Interviewer: The target is a MoaD/ThiS family protein from a Pseudomonadota bacterium: MTITLKTFANIRDIVGARELTIELPAGARLGDLFEYLTQTFGKNFDRQIRNQITGEMVPFLILVNDVAFRSTQDMEQPLHHGDVVTIMIPFDGG

The starting minibinder is: EPEVFKINFKGDDDDLEYIKLVLKAAKNLKNPEVYFNPPKLSSEFIEYLYKFAKENPSIKIYFVKIQ

Here is the predicted structure of the unmutated complex.
């Protein structure tokens, strides 16, 4: 299945594009998308989504079409072909 | 209890689109408070925020640093 990732702020700098088309296996979930992104973009992306001391997911929002999900509890949410995803991570200017 | 979501913008060309998506996500939250640290304020951005605030009075929008 195919999803579209819209990128902004630091995520755009890491990805290098305003928008990315991602191919995932049928039945993929939000967590699978983040595994793909970490494997593809490495520790620059991982630092955005994980506390580097504890290893836990940073609290942030994910908009899938018109519905908001949370990084700390919704990683099992299924994705579907044609989904548009926006990752909304707090930017740490320090 | 309010859910606080803080956003910092880098001032790229898509800040308005990103703000719109953040505010759309905020509509899914219970009594949201959204904090902006925008590097620039355009008239389009101000007009959008004014319209959104009138349509969504339960969403509290704050600016924390303005340059």
């Amino acid at each position: 299945m195919t999803i579209t990732l819209k990128t902004f702020a630091n995520i755009r700098d890491i990805v290098g594009a305003r928008e990315l088309t991602i191919e995932l296996p049928a039945g993929a979930r939000l967590g699978d998308l983040f595994e793909y992104l970490t494997q593809t973009f490495g520790k620059n992306f991982d630092r955005q989504i994980r506390n580097q001391i504890t290893g836990e997911m940073v609290p942030f929002l994910i908009l899938v079409n018109d519905v908001a999900f949370r990084s700390t509890q919704d990683m099992e949410q299924p994705l579907h072909h044609g989904d548009v995803v926006t990752i909304m991570i707090p930017f740490d200017g320090g | 209890e309010p859910e606080v979501f803080k956003i910092n913008f880098k001032g790229d060309d898509d800040d308005l689109e990103y703000i719109k998506l953040v505010l759309k996500a905020a509509k899914n939250l219970k009594n949201p408070e959204v904090y902006f640290n925008p590097p620039k304020l355009s008239s389009e951005f101000i007009e959008y925020l004014y319209k959104f605030a009138k349509e969504n009075p339960s969403i509290k929008i704050y600016f924390v640093k303005i340059q």

How does it sit?

Designer: Its first helix lays Tyr18, Leu21, Val22 and Ala25 across a hydrophobic patch formed by target Phe8, Leu63 and Met88. Binder Phe5 and Leu29 meet target Leu61, and salt bridges ring the patch. All structures and binding verdicts here come from computed predictions, not measurements.

Interviewer: What does Phe5Met/Lys6Pro/Asp12Glu do to the binder?

Designer: Predicted affinity falls, and no reliable pose emerges. Binder Phe5 rests against target Leu61 and Met88, while the other two positions only graze the target. Losing the ring may matter, but the swaps can't be separated.

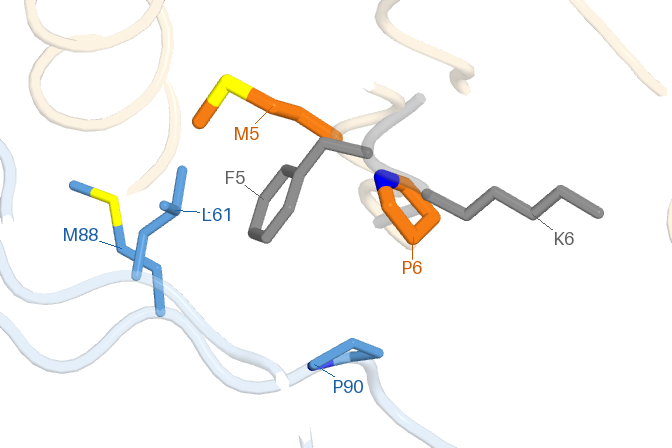
Phe5Met/Lys6Pro overlaid on the baseline pose near target Leu61, Met88 and Pro90, with old side chains gray, new ones orange and target residues blue. These views use one predicted model apiece and draw its polar contacts as dashes; the description keeps to bonds found in a majority of the models.

Interviewer: And Leu29Arg?

Designer: It is predicted to bind more weakly, with its placement uncertain. Binder Leu29 touches target Leu61, where a charged side chain is probably a poor substitute.

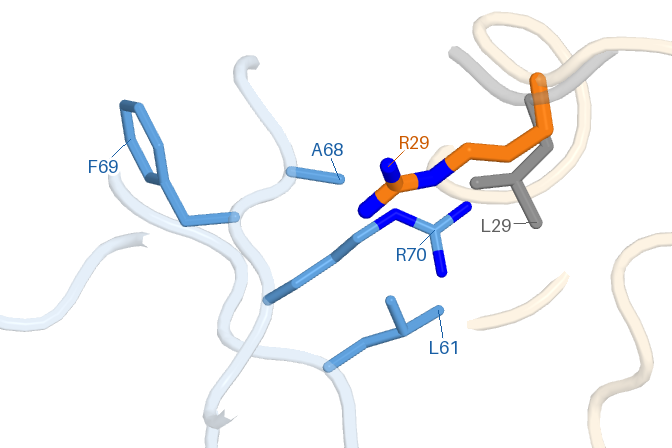
Leu29Arg overlaid on the baseline pose near target Leu61, Ala68, Phe69 and Arg70.

Interviewer: How about Phe5Leu/Asp14Thr?

Designer: The predicted effect is negative, and the pose is unresolved. Binder position 5 loses its ring, and threonine lacks the charge that pairs Asp14 with target Arg12 and Arg18. Either could be responsible.

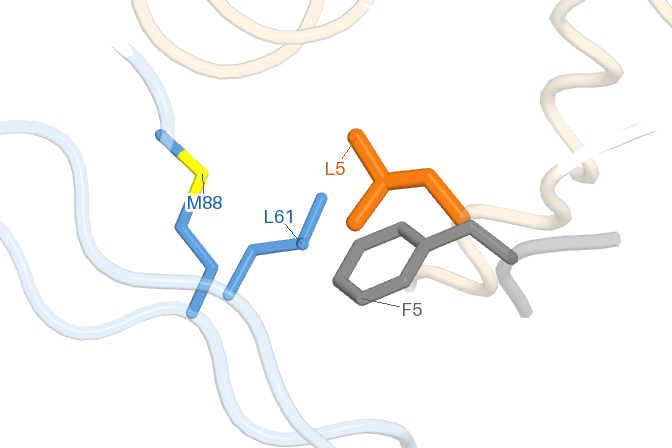
Phe5Leu beside target Leu61 and Met88.

Interviewer: What about Asp13Tyr?

Designer: It is less likely to bind, by the model, which finds no dependable arrangement. Binder Asp13 only brushes target Arg18, so contacts explain little, though negative charge may help there.

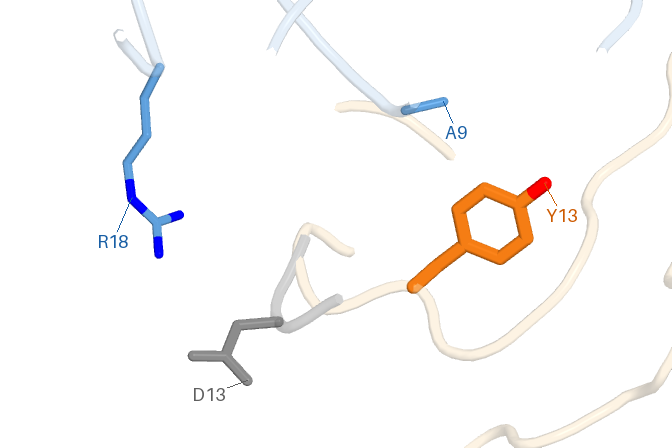
Asp13Tyr overlaid on the baseline pose near target Ala9 and Arg18.

Interviewer: And Glu17Val/Leu29Asp?

Designer: That is predicted to be damaging, with no clear pose. Valine cannot keep binder Glu17's salt bridge to target Lys6, and aspartate brings charge to the spot facing target Leu61. Both are plausible costs.

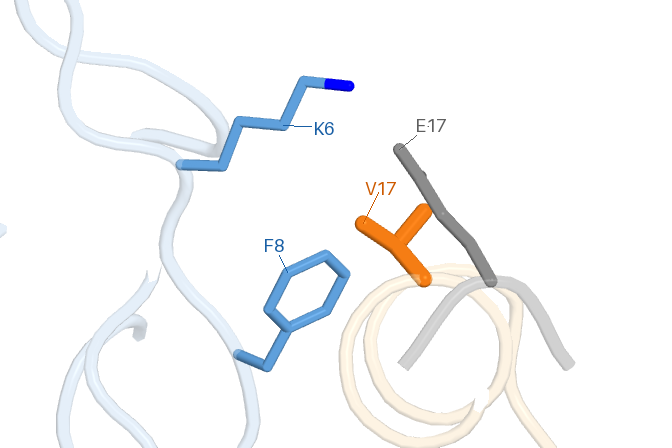
Glu17Val overlaid on the baseline pose near target Lys6 and Phe8.

Interviewer: What happens with Leu21Phe/Val22Ile?

Designer: Predicted affinity falls, and the docking is uncertain. Binder Leu21 lies against target Phe8 and Leu63, and Val22 against target Met88. Both replacements are hydrophobic but larger, so shape may be the issue.

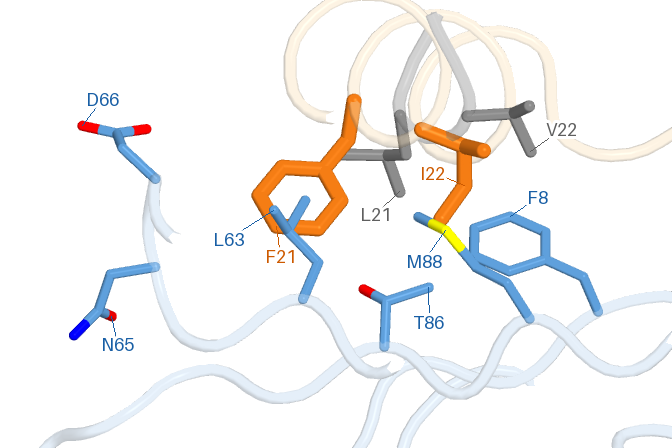
Leu21Phe/Val22Ile overlaid on the baseline pose near target Phe8, Leu63 and Met88.

Interviewer: And Glu17Asn/Leu21Met/Asn28Leu?

Designer: Weaker binding is predicted, without a trustworthy pose. The binder loses the charge facing target Lys6, alters its central leucine, and gives up the amide that hydrogen-bonds to target Ala68's backbone. No single cause stands out.

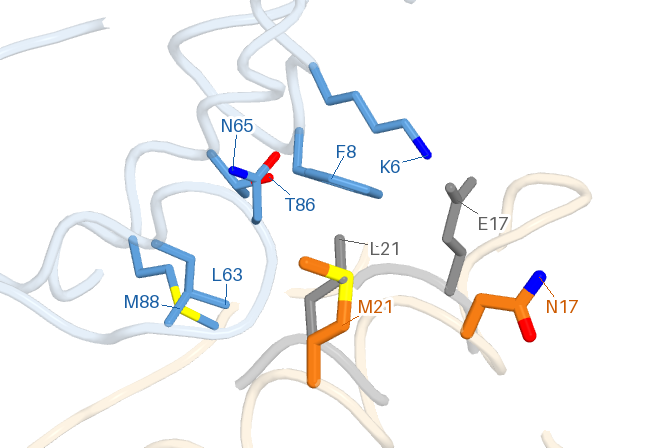
Glu17Asn/Leu21Met near target Lys6, Phe8, Leu63 and Met88.

Interviewer: How does Asp14Asn/Lys24Trp fare?

Designer: Its predicted effect is negative, and the model cannot place it securely. Both swaps remove salt-bridging charges: binder Asp14 pairs with target Arg12 and Arg18, and binder Lys24 with target Asp66.

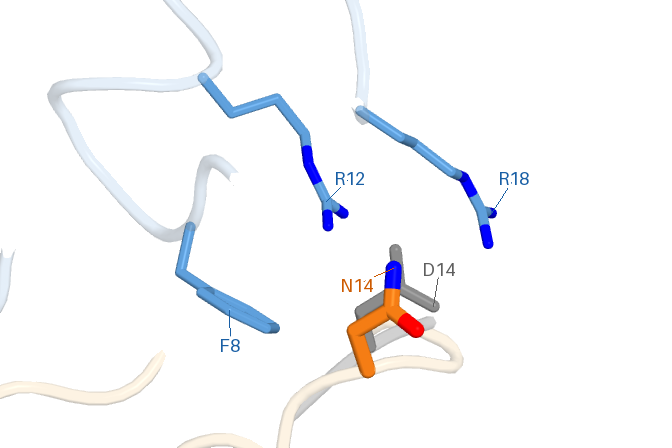
Asp14Asn beside target Phe8, Arg12 and Arg18.

Interviewer: What about Asn8Val?

Designer: By the model, it is less likely to bind, and its pose is doubtful. Binder Asn8 leans on target Phe91. Valine's branching might disturb the binder's loop, but that is conjecture.

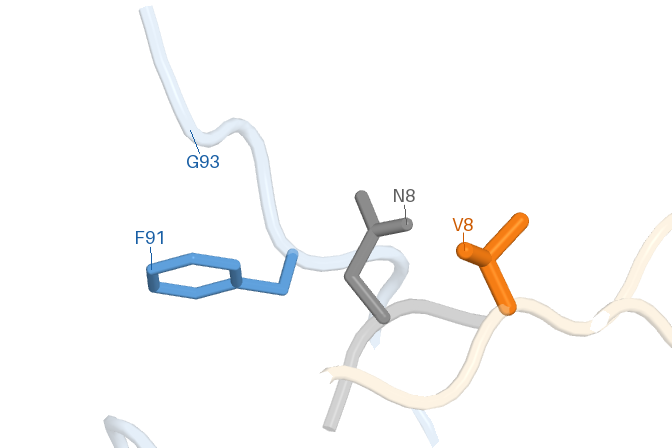
Asn8Val overlaid on the baseline pose near target Phe91 and Gly93.

Interviewer: And Asn8Gln/Asp14Asn/Leu21Tyr?

Designer: Predicted affinity falls, with no settled pose. The swaps lengthen the residue beside target Phe91, neutralize the partner of the target's arginines, and put a bulky ring by target Phe8 and Leu63. Any could contribute.

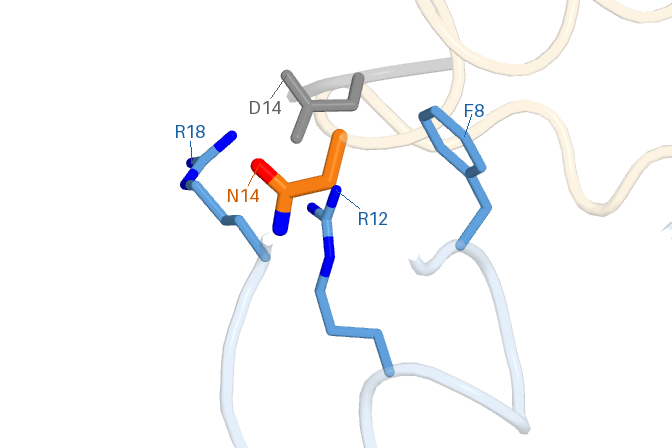
Asp14Asn overlaid on the baseline pose near target Phe8, Arg12 and Arg18.

Interviewer: What does Ala26Met do?

Designer: It is predicted to bind far more tightly and becomes the baseline. Binder Ala26 makes no consistent contact, whereas methionine just reaches target Leu61. That light touch hardly explains so large a gain; the longer side chain may also steady the binder's own packing.

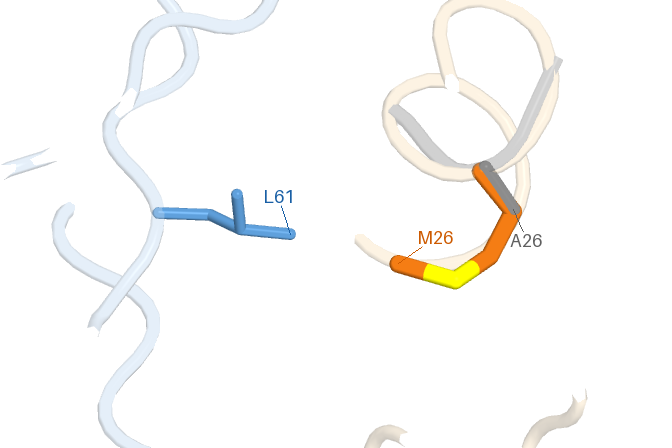
Ala26Met beside target Leu61.

Interviewer: And Glu3Phe/Asp12Glu/Asn28Gln?

Designer: Predicted affinity rises, and all three carry forward. Binder position 3 trades a salt bridge with target Arg70 for packing against target Phe60 and Leu61. Binder Gln28 keeps the hydrogen bond to target Ala68's backbone and adds one to Asp66's, while binder Glu12 preserves a salt bridge to target Arg12. Elsewhere some contacts fade and others form, including a salt bridge from binder Asp13 to target Arg18. The credit can't be divided.

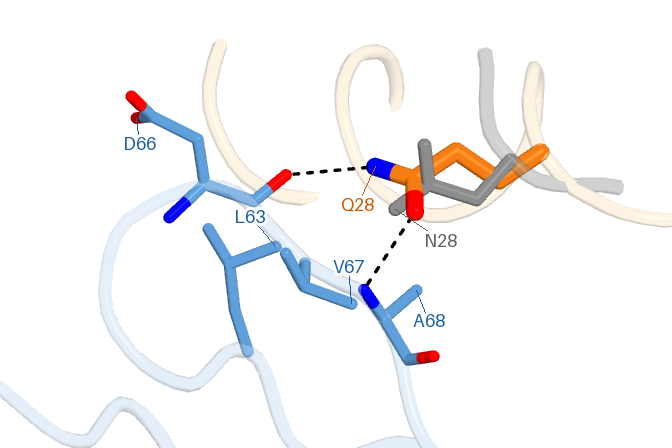
Asn28Gln beside target Leu63, Asp66, Val67 and Ala68.

Interviewer: What about Lys6Pro/Ile66Leu?

Designer: That is predicted to be highly damaging. Binder Pro6 retains the backbone hydrogen bond to target Phe91 and also touches target Pro90, but Leu66 loses isoleucine's contact with Phe91. Proline, lacking a backbone NH, may also unsettle the binder's strand.

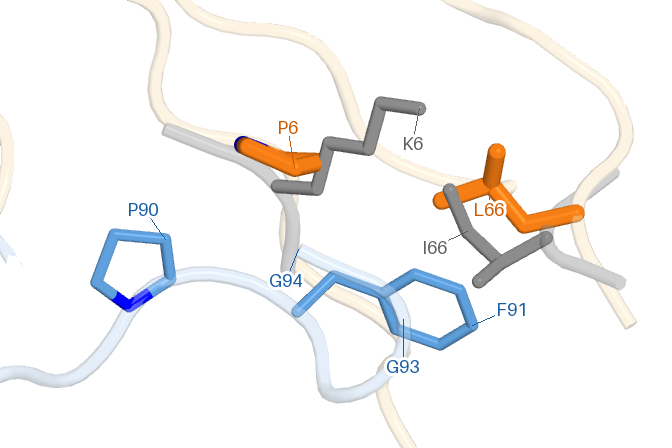
Lys6Pro/Ile66Leu near target Pro90, Phe91, Gly93 and Gly94.

Interviewer: And Lys10Glu/Val22Ile?

Designer: The pair is predicted to be advantageous and joins the baseline. Binder Lys10 only skims target Asn10, and glutamate makes no lasting contact. Binder Ile22 meets target Met88 as valine does, perhaps more snugly, while binder Asn8 leaves target Phe91. The contacts don't reveal which swap helps, but isoleucine is acceptable in this setting.

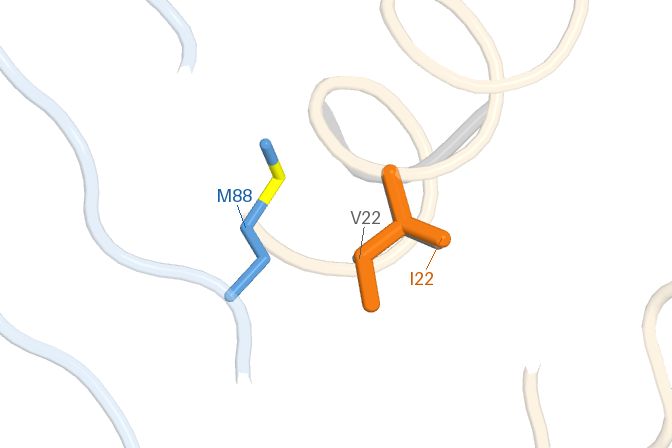
Val22Ile beside target Met88.

Interviewer: How about Leu21Asn/Tyr50Glu/Ile66Leu?

Designer: Predicted affinity falls sharply. Binder Asn21 still touches target Leu63 but loses Phe8, and binder Met26 slips off target Leu61. Binder position 50 stays off the interface, Leu66 still meets target Phe91, and binder Asn8 returns to it. I suspect position 21, though this round alone can't establish that.

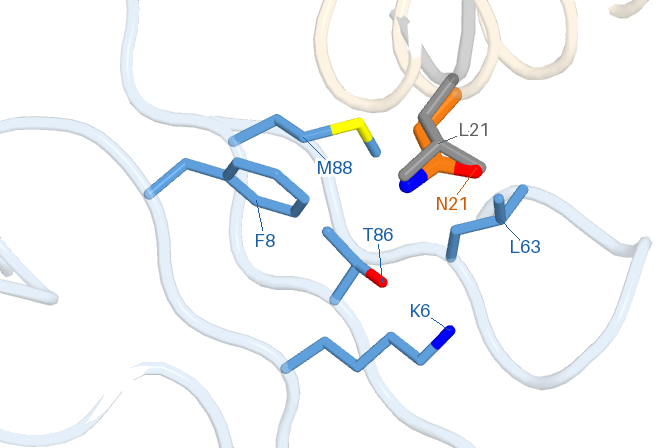
Leu21Asn near target Lys6, Phe8, Leu63, Thr86 and Met88.

Interviewer: And Asn8Arg?

Designer: It is predicted to bind much more weakly. Arginine reaches target Phe91, which binder Asn8 no longer does in the baseline, so contacts don't explain the loss. Every replacement here accompanies a predicted decline, suggesting asparagine suits the binder's loop.

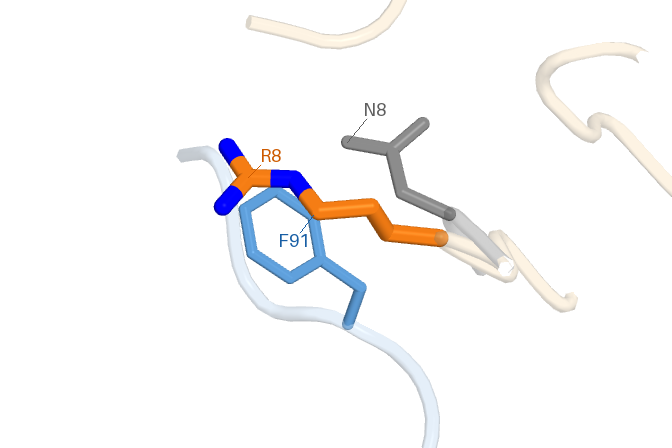
Asn8Arg beside target Phe91.

Interviewer: What about Val4Ile/Lys6Pro/Ile66Leu?

Designer: The predicted effect is strongly negative. Binder position 4 stays clear of the target, Pro6 keeps its backbone bond to target Phe91 and adds Pro90, and Leu66 holds onto Phe91 this time. Lost contact therefore can't be the general explanation. Strand distortion by proline is plausible, but that swap never appears alone.

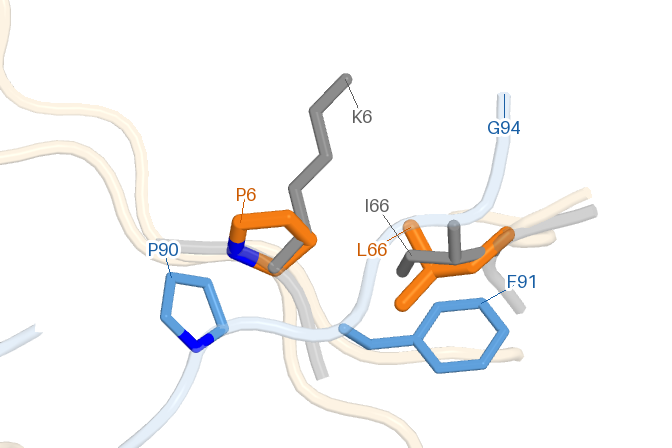
Lys6Pro/Ile66Leu near target Pro90, Phe91 and Gly94.

Interviewer: And Leu21Asn by itself?

Designer: It is far less likely to bind, by the model. Again binder position 21 keeps target Leu63 but loses Phe8, and binder Met26 leaves target Leu61. This swap alone suffices for a large predicted loss, probably because a short, polar side chain can't fill leucine's hydrophobic niche.

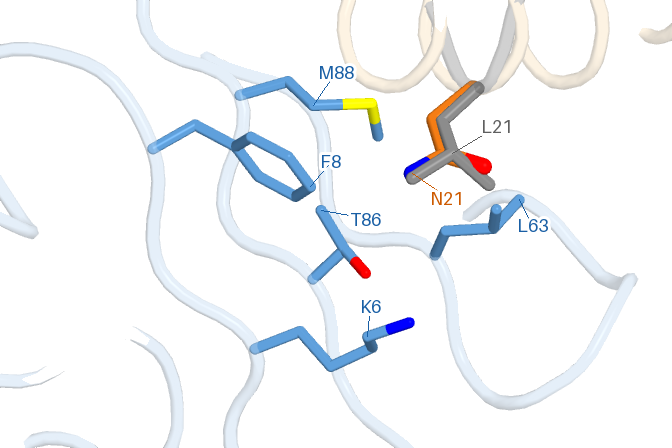
Leu21Asn near target Lys6, Phe8, Leu63, Thr86 and Met88.

Interviewer: Which design is best overall?

Designer: The one carrying Glu3Phe/Lys10Glu/Asp12Glu/Val22Ile/Ala26Met/Asn28Gln, predicted to bind far more tightly than the start, with a confidently modelled interface: EPFVFKINFEGEDDDLEYIKLILKAMKQLKNPEVYFNPPKLSSEFIEYLYKFAKENPSIKIYFVKIQ

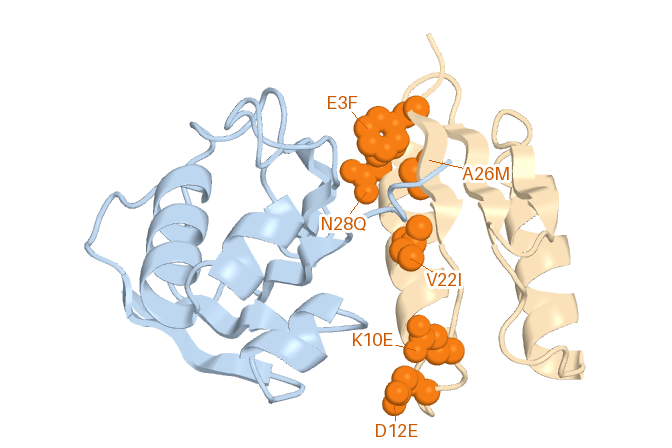
The final complex, with the target pale blue, the binder pale orange and side chains differing from the start as orange spheres.

Interviewer: So what does this target want?

Designer: The predictions favor hydrophobic cover for target Phe8, Leu63 and Met88, supplied by binder Tyr18, Leu21, Ile22 and Ala25, and for target Leu61, supplied by binder Phe3, Phe5, Met26 and Leu29. Methionine at 26, leucine at 21 and leucine at 29 have support from single swaps.

Around that core they favor complementary charges: binder Asp13 and Asp14 toward the target's arginines, Glu17 toward target Lys6, and Lys24 toward target Asp66. Binder Gln28 hydrogen-bonds to the backbone of target Asp66 and Ala68, while binder Lys6's backbone and Ile66 hold target Phe91.

They disfavor a small polar residue at binder position 21, charge at 29, and replacing Asn8 or Asp13. On evidence from combined swaps only, they also argue against proline at 6, leucine at 66, larger rings at 21, losing Phe5, and neutralizing Asp14, Glu17 or Lys24.